Client: What is the target?

Consultant: It is transcription-repair-coupling factor from Enterobacterales, possibly a single domain of it. The site spans a helix and the neighbouring strands and loops.

Client: The target sequence is: MRLRAKSLGIRRIEGHEKGGFVEFSDSNHVDPAFLIGLLQKQPQRYKLDGPSKLKFSLDLSERPKRLTFISELLEQFEQHRLS

My starting nanobody is: QVQLQESGGGLVQAGGSLRLSCAASGRTSSISLFGWFRQAPGTEREFVAAINWSNGTTYYADSVKGRFTISIDKAKNTVYLQMNSLKPEDTAVYYCAAFVREGRYRSDVYWGQGTQVTVSS

Structure prediction before any mutation:
């Protein structure tokens, strides 16, 4: 999980009971069209917080659900890696 | 580096129209997408619209579909947002964003300084 995040240009991922964020480094490898798609399709769930953070908001109070959500989000980023 | 300058904001009555412009300068050949976002006080930046620079594909938030139109003028490196049927809920600072391809595998986002749109009821 951490190794995949680093290779995607993700500096930090944090999750908590009400959501979390993905902070991108200056080497973001995720296709911006995919990121726009998340923001368009799920605007209550995803927002931008400043220039480098994708904020997500949802109920993650159960730790296994939180870990699963983060893992699936990273898988989606990997599937939409710039190439 | 890319620099963005928004213009066209202002005060308008509900039901009115405004046209926002965002001119890009600098290393503009690397821009892959332009977008418009907005932020009301006490909230995060909300997606409004985006356009793919190369193929013209457009994306709209559901809250603005049918009322707002994004377009580009490639010769001027400028993106526009035509805002019609404005509502008080559209009141926000509107930010232009350029999603820039940095080589083959990397991207970055550049933001403008924002332009205020105020819709009075």
């Amino acid at each position: 999980m951490r190794l995949r995040a680093k290779s995607l240009g993700i500096r930090r991922i944090e999750g908590h009971e009400k959501g979390g964020f993905v902070e991108f480094s200056d080497s973001n490898h995720v296709d911006p069209a995919f990121l726009i798609g998340l923001l368009q399709k799920q605007p209550q769930r995803y927002k931008l917080d400043g220039p480098s953070k994708l904020k997500f908001s949802l109920d993650l109070s159960e730790r296994p659900k939180r870990l699963t959500f983060i893992s699936e989000l990273l898988e989606q980023f990997e599937q939409h890696r710039l190439s | 580096q890319v620099q963005l300058q928004e213009s066209g904001g202002g005060l308008v009555q509900a039901g009115g129209s405004l046209r926002l412009s965002c001119a890009a300068s600098g290393r503009t050949s690397s821009i892959s997408l332009f977008g418009w976002f907005r932020q009301a006080p006490g909230t995060e930046r909300e997606f409004v619209a985006a356009i793919n620079w190369s193929n013209g594909t457009t994306y709209y938030a559901d809250s603005v579909k049918g009322r707002f139109t994004i377009s580009i003028d490639k010769a001027k490196n400028t993106v526009y947002l035509q805002m019609n049927s404005l509502k008080p809920e559209d009141t926000a600072v509107y930010y232009c964003a350029a999603f820039v391809r940095e080589g083959r595998y990397r991207s970055d986002v550049y933001w403008g300084q924002g332009t205020q749109v105020t819709v009075s009821s």

Consultant: Every structure and outcome here is a computed estimate, untested by experiment. Numbering runs sequentially along each chain, without an antibody scheme. Each step is compared with the reference, meaning the best design so far.

Client: What about Ala50 to His, in the binder's CDR2? The alanine rests against target Ile36.

Consultant: That is predicted to weaken binding greatly, leaving no reliable pose. Histidine is probably too bulky and polar for this spot on the helix.

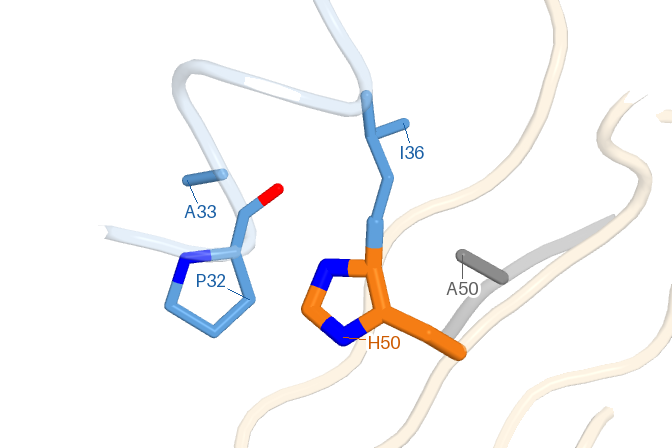
Ala50 to His, with the old side chain gray, the new orange, and target Pro32, Ala33 and Ile36 blue. Throughout, dashed lines are the polar contacts of just the one model drawn; the text follows the consensus of the predictions, so the two can differ.

Client: And Leu33 to Gln, Tyr59 to Phe and Tyr105 to Leu? In CDR1, Leu33 touches target Pro32 and Ala33; in CDR2, Tyr59 meets target Ile36 and Gln40; in CDR3, Tyr105 contacts target His29 and Ser83.

Consultant: The predicted effect is strongly negative, with no dependable complex. A polar glutamine may suit the helix poorly, but no substitution is isolated.

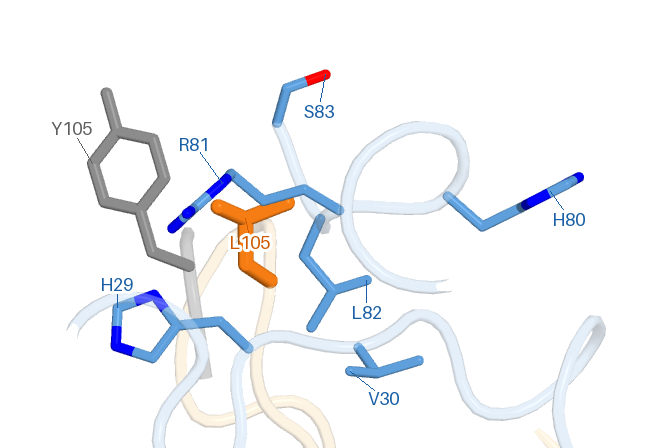
Tyr105 to Leu, overlaid on the earlier pose near target His29 and Ser83.

Client: Asn55 to Ser, Glu102 to Arg and Val109 to Ile? The first two lack steady contacts, and Val109 grazes target Pro51.

Consultant: Together they are predicted to be neutral, so the reference stays. Contacts are essentially unchanged, which probably explains the tolerance.

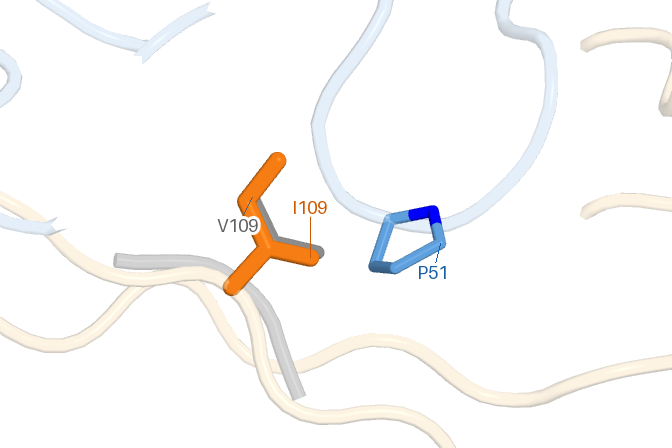
Val109 to Ile beside target Pro51.

Client: What does Arg101 to Pro do? This CDR3 arginine lies against target Leu82 and hydrogen-bonds to the backbone of target Ser83.

Consultant: The variant is far less likely to bind, by the model, and cannot be placed reliably. Proline cannot donate that bond and may distort the loop.

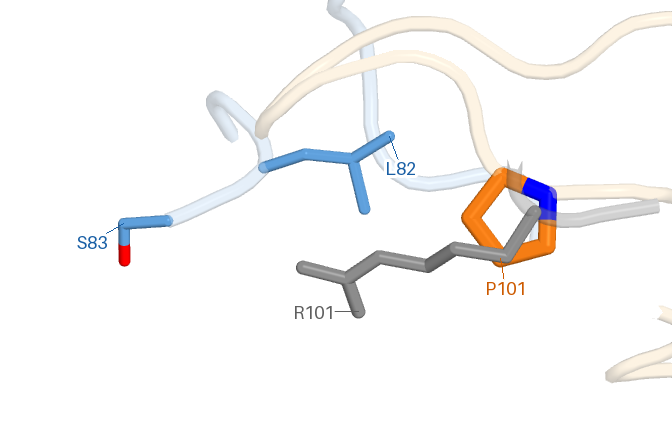
Arg101 to Pro, overlaid on the earlier pose near target Leu82 and Ser83.

Client: And Tyr105 to Pro? The tyrosine touches target Ser83, and its backbone hydrogen-bonds to target His29.

Consultant: It is predicted to diminish binding sharply. No clear pose emerges, perhaps because proline restricts the backbone while removing the aromatic ring.

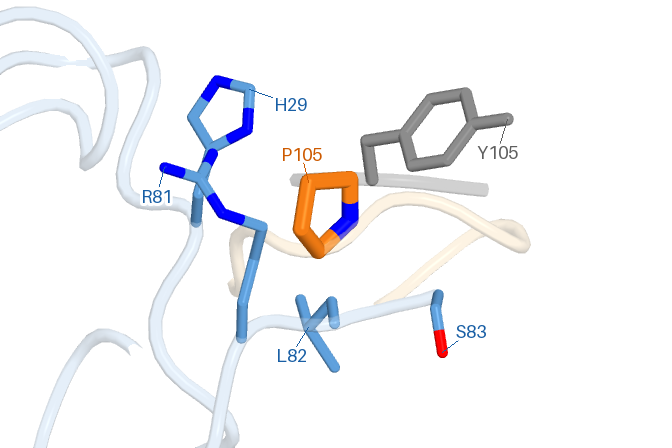
Tyr105 to Pro, overlaid on the earlier pose near target His29 and Ser83.

Client: Leu33 to Met, Asn55 to Ser and Phe99 to Gly? Leu33 meets target Pro32 and Ala33, Asn55 has no steady partner, and CDR3's Phe99 covers target Pro32 and Ile36.

Consultant: These are predicted to be highly deleterious, leaving the placement uncertain. Glycine plausibly uncovers a hydrophobic patch, though the other substitutions may contribute.

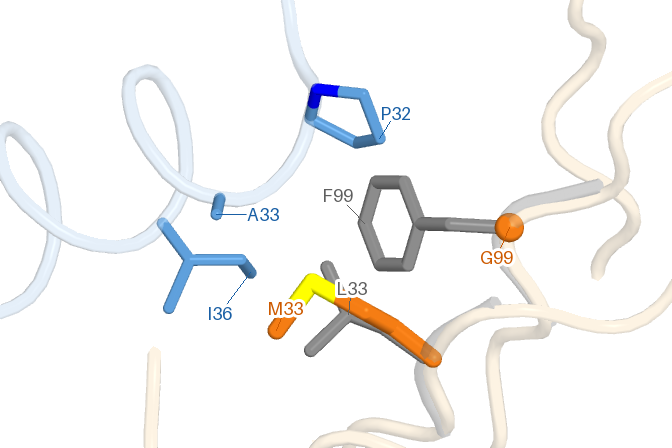
Leu33 to Met and Phe99 to Gly, overlaid on the earlier pose near target Pro32, Ala33 and Ile36.

Client: How about Arg106 to Asn, where CDR3 touches target Ser27?

Consultant: Predicted binding weakens greatly, with no trustworthy pose. Asparagine may be too short to lie along that target loop.

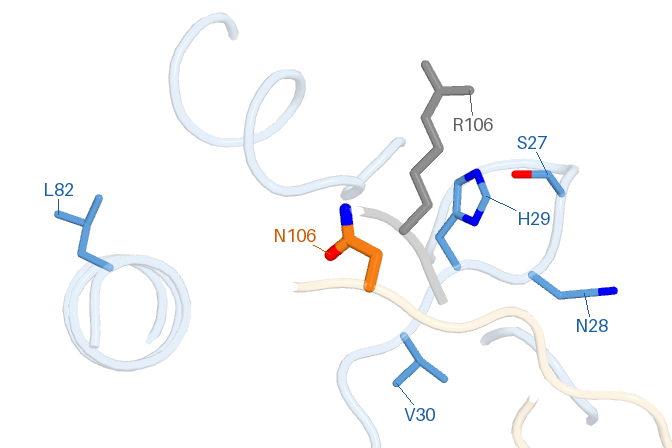
Arg106 to Asn near target Ser27, Asn28 and His29.

Client: Tyr59 to Trp, Glu102 to Arg and Asp108 to Tyr? Only Tyr59 has steady contacts, with target Ile36 and Gln40.

Consultant: This is predicted to strengthen binding, and all three enter the reference. Trp59 lies on target Ala33 and Ile36, Tyr108 reaches target Asp26, and Arg102 has no steady partner. Binder Leu33 loses target Ala33, and binder Ser107 loses target Pro32. Added aromatic surface probably helps, but the credit cannot be divided.

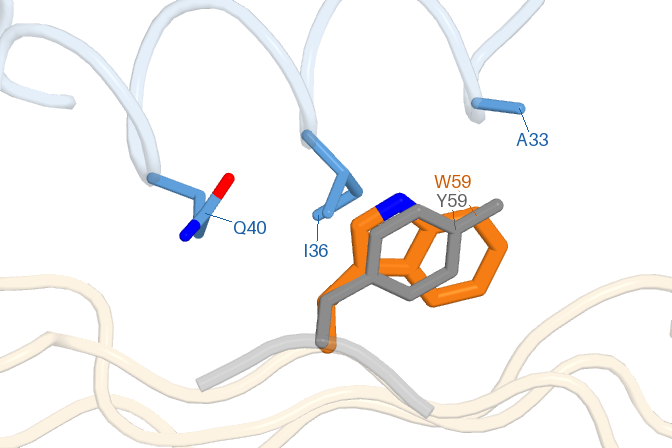
Tyr59 to Trp with target Ala33, Ile36 and Gln40.

Client: Arg104 to Asn, Tyr105 to Leu and Arg106 to Trp? Arg104 brushes target Leu82 and Ser83, Tyr105 meets target His29 and Ser83, and Arg106 touches target Ser27 and His29.

Consultant: The predicted effect is very negative, without a settled pose. The hydrophobic replacements may fit these polar partners badly.

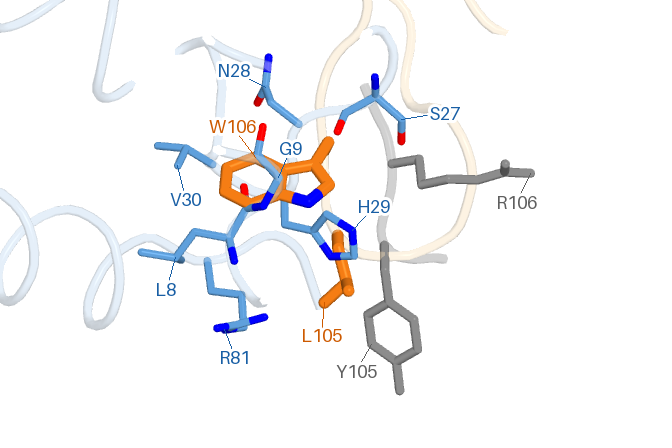
Arg106 to Trp and Tyr105 to Leu, overlaid on the earlier pose near target Ser27 and His29.

Client: Leu33 to Tyr, Phe99 to Lys and Tyr108 to Ala? The first two share target Pro32, Phe99 also covers target Ile36, and Tyr108 meets target Asp26.

Consultant: Binding is much less likely, by the model, and no convincing complex forms. Lysine's charge on a hydrophobic patch is one possible cause.

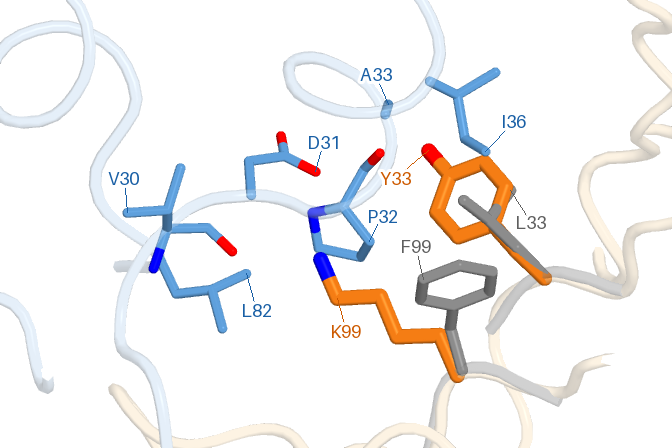
Phe99 to Lys and Leu33 to Tyr, overlaid on the earlier pose near target Pro32 and Ile36.

Client: What of Arg106 to Gln? The arginine lies along target Ser27 and His29.

Consultant: It is predicted to diminish binding. Gln106 keeps target Ser27 but loses His29. As with asparagine, arginine's reach or charge seems to be missed.

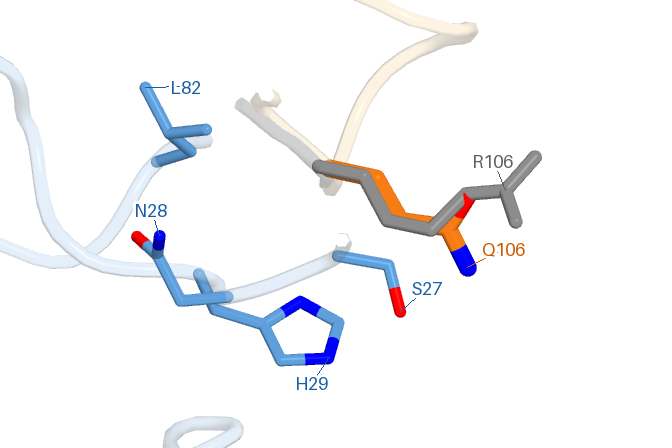
Arg106 to Gln beside target Ser27 and His29.

Client: And Phe99 to Pro, replacing the ring over target Pro32 and Ile36?

Consultant: That is predicted to be severely deleterious, with no reliable placement. Proline likely covers less of the helix and may bend CDR3.

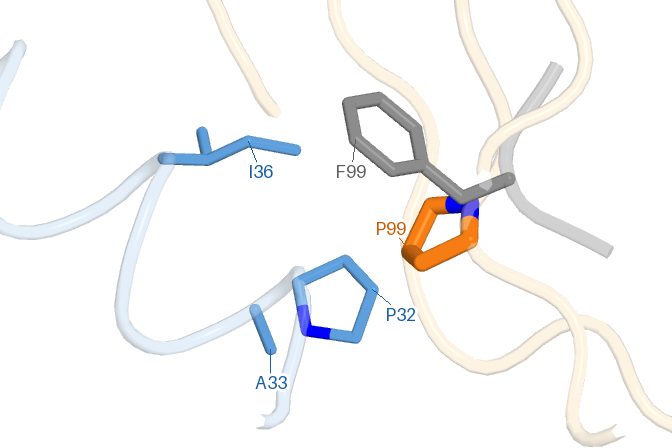
Phe99 to Pro near target Pro32, Ala33 and Ile36.

Client: Phe99 to Gly, Gly103 to Ser and Tyr105 to Arg? Phe99 covers target Pro32 and Ile36, Gly103 lacks steady contacts, and Tyr105 meets target His29 and Ser83.

Consultant: Predicted binding diminishes steeply, and the pose is unresolved. Removing two contacting aromatic rings could explain it.

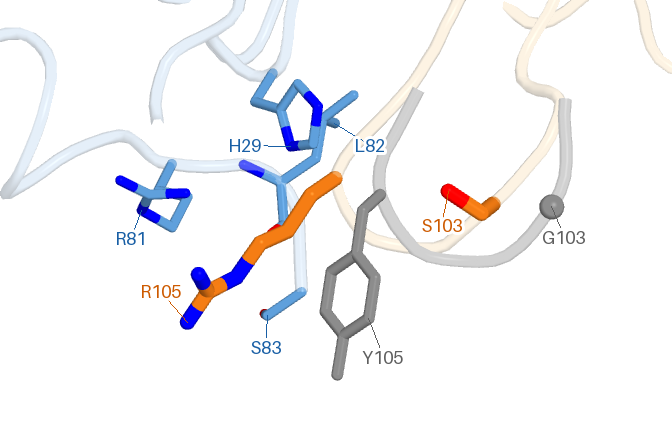
Tyr105 to Arg and Gly103 to Ser, overlaid on the earlier pose near target His29 and Ser83.

Client: Arg101 to Leu, Tyr105 to Ser and Ser107 to Asn? Arg101 touches target Leu82, Tyr105 meets target His29 and Ser83, and Ser107 shares a backbone hydrogen bond with target Asn28.

Consultant: This step is predicted to weaken binding greatly. Without a credible pose, contacts cannot show which substitution matters.

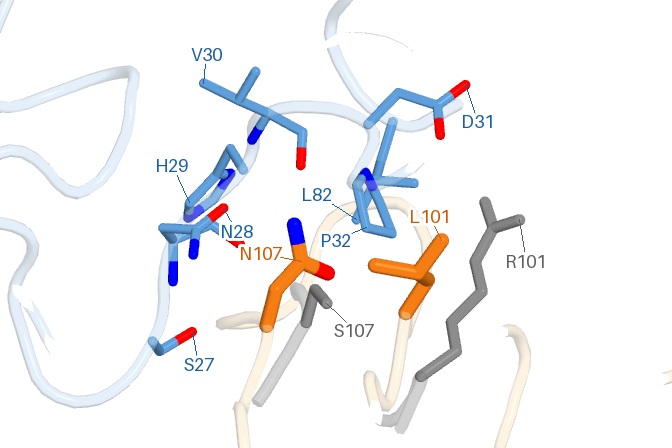
Ser107 to Asn and Arg101 to Leu, overlaid on the earlier pose near target Asn28 and Leu82.

Client: Phe99 to Leu, Ser107 to Ala and Tyr108 back to Asp? Their respective target partners are Pro32 with Ile36, Asn28, and Asp26.

Consultant: The predicted effect is strongly negative, and the placement is unclear. Leucine may underfill the patch, or the restored aspartate may repel target Asp26.

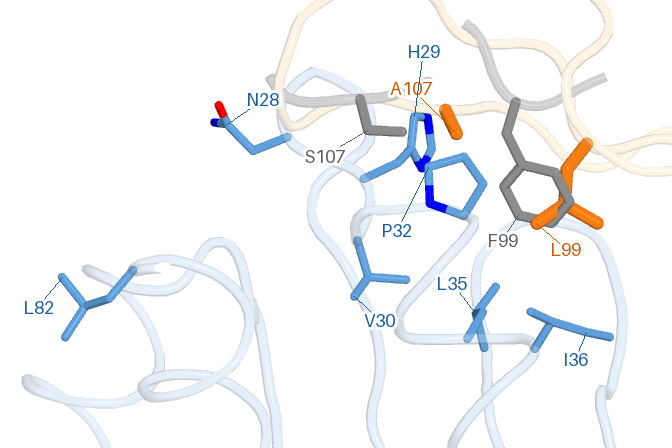
Ser107 to Ala and Phe99 to Leu near target Asn28, Pro32 and Ile36.

Client: What about Ser107 to Lys? The serine's backbone pairs with that of target Asn28.

Consultant: It is predicted to boost binding and joins the reference. Lys107 instead rests on target Pro51. Binder Tyr108 gains target Phe24, binder Phe99 gains target Leu48, and binder Glu44 forms a salt bridge with target Lys47. Meanwhile, binder Tyr105 loses target His29 and Ser83, and binder Arg45 loses its backbone bond to target Leu48. CDR3 apparently resettles, so the benefit may be largely indirect.

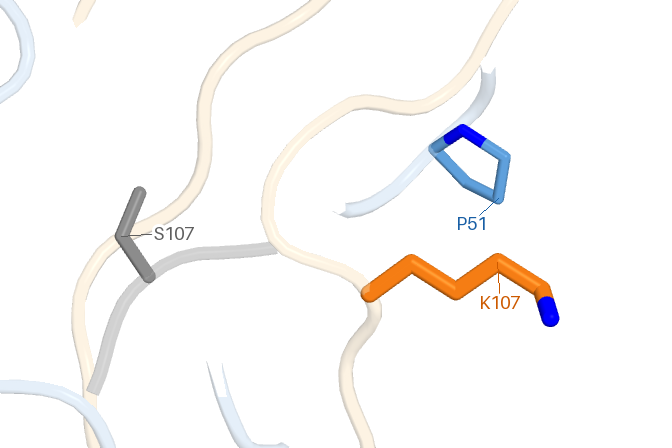
Ser107 to Lys beside target Pro51, with the old binder overlaid on the new pose.

Client: And Tyr108 to Arg? The tyrosine now sits among target Phe24, Asn28, Val30, Pro32 and Leu35, hydrogen-bonding to that valine's backbone.

Consultant: By the model, this variant is far less likely to bind. Arg108 touches target Ser27 and bonds to the backbones of target Asp26 and Asn28. Binder Trp111 replaces Lys107 on target Pro51, while binder Glu44 and Phe99 lose target Lys47 and Leu48, respectively. The new polar bonds seem a poor trade for a ring in a mostly hydrophobic pocket.

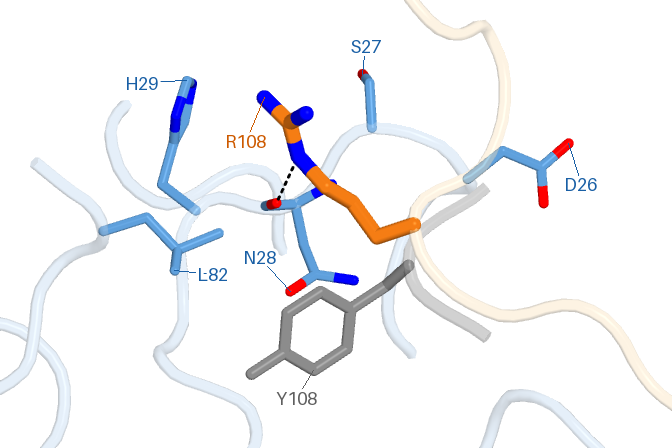
Tyr108 to Arg near target Asp26, Ser27 and Asn28, with the old binder overlaid on the new pose.

Client: Phe99 to Met, Arg102 to Tyr and Lys107 to Ile? Phe99 covers target Pro32, Leu35, Ile36 and Leu48; Arg102 skims target Ser27 through His29 and Ser83; Lys107 meets target Pro51.

Consultant: They are predicted to be highly deleterious, giving no dependable pose. Losing the central phenylalanine is a plausible but unisolated cause.

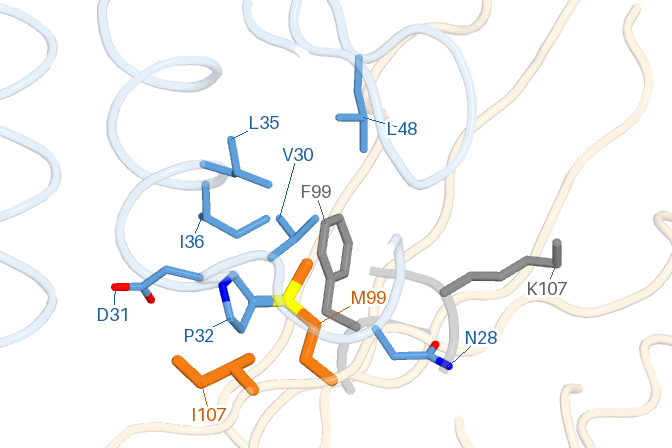
Phe99 to Met and Lys107 to Ile near target Pro32, Leu35, Ile36 and Leu48.

Client: Which design comes out best?

Consultant: The one carrying Tyr59 to Trp, Glu102 to Arg, Ser107 to Lys and Asp108 to Tyr. By the model, it is far more likely to bind than the start, with moderate confidence in its interface. Its sequence is: QVQLQESGGGLVQAGGSLRLSCAASGRTSSISLFGWFRQAPGTEREFVAAINWSNGTTWYADSVKGRFTISIDKAKNTVYLQMNSLKPEDTAVYYCAAFVRRGRYRKYVYWGQGTQVTVSS

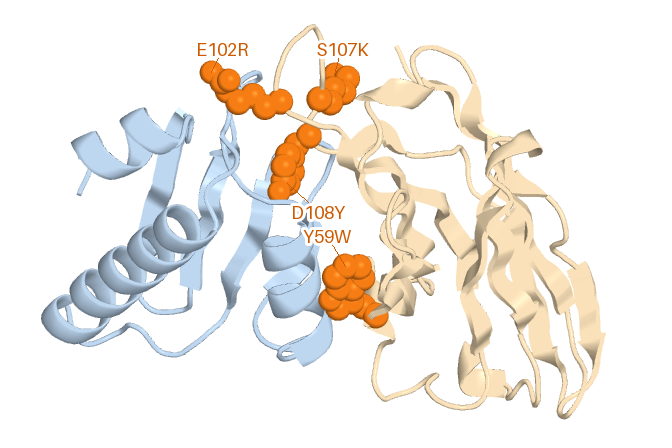
The final complex, with the target pale blue, the binder pale orange and the substituted side chains as orange spheres.

Client: So what does this target want from a binder?

Consultant: The predictions favor hydrophobic cover for target Pro32, Leu35 and Ile36: on the binder, phenylalanine at 99 and a small residue at 50, flanked by Leu33 and Trp59. They favor tyrosine at 108, reaching target Phe24, with lysine at 107 and arginine at 106. Trp59 and Arg102 are never assessed alone.

The binder's unvaried framework also carries the interface: Phe37, Phe47 and Trp111 together cover target Leu39 and Leu48, and Glu44 pairs with target Lys47 and Lys55.

The predictions disfavor histidine at binder position 50, shorter amides at 106, arginine at 108, and proline at 99, 101 or 105. Every variant replacing Phe99 or Tyr105 is predicted to bind far more weakly, though most carry other substitutions too, and Tyr105 is varied only before its contacts disappear.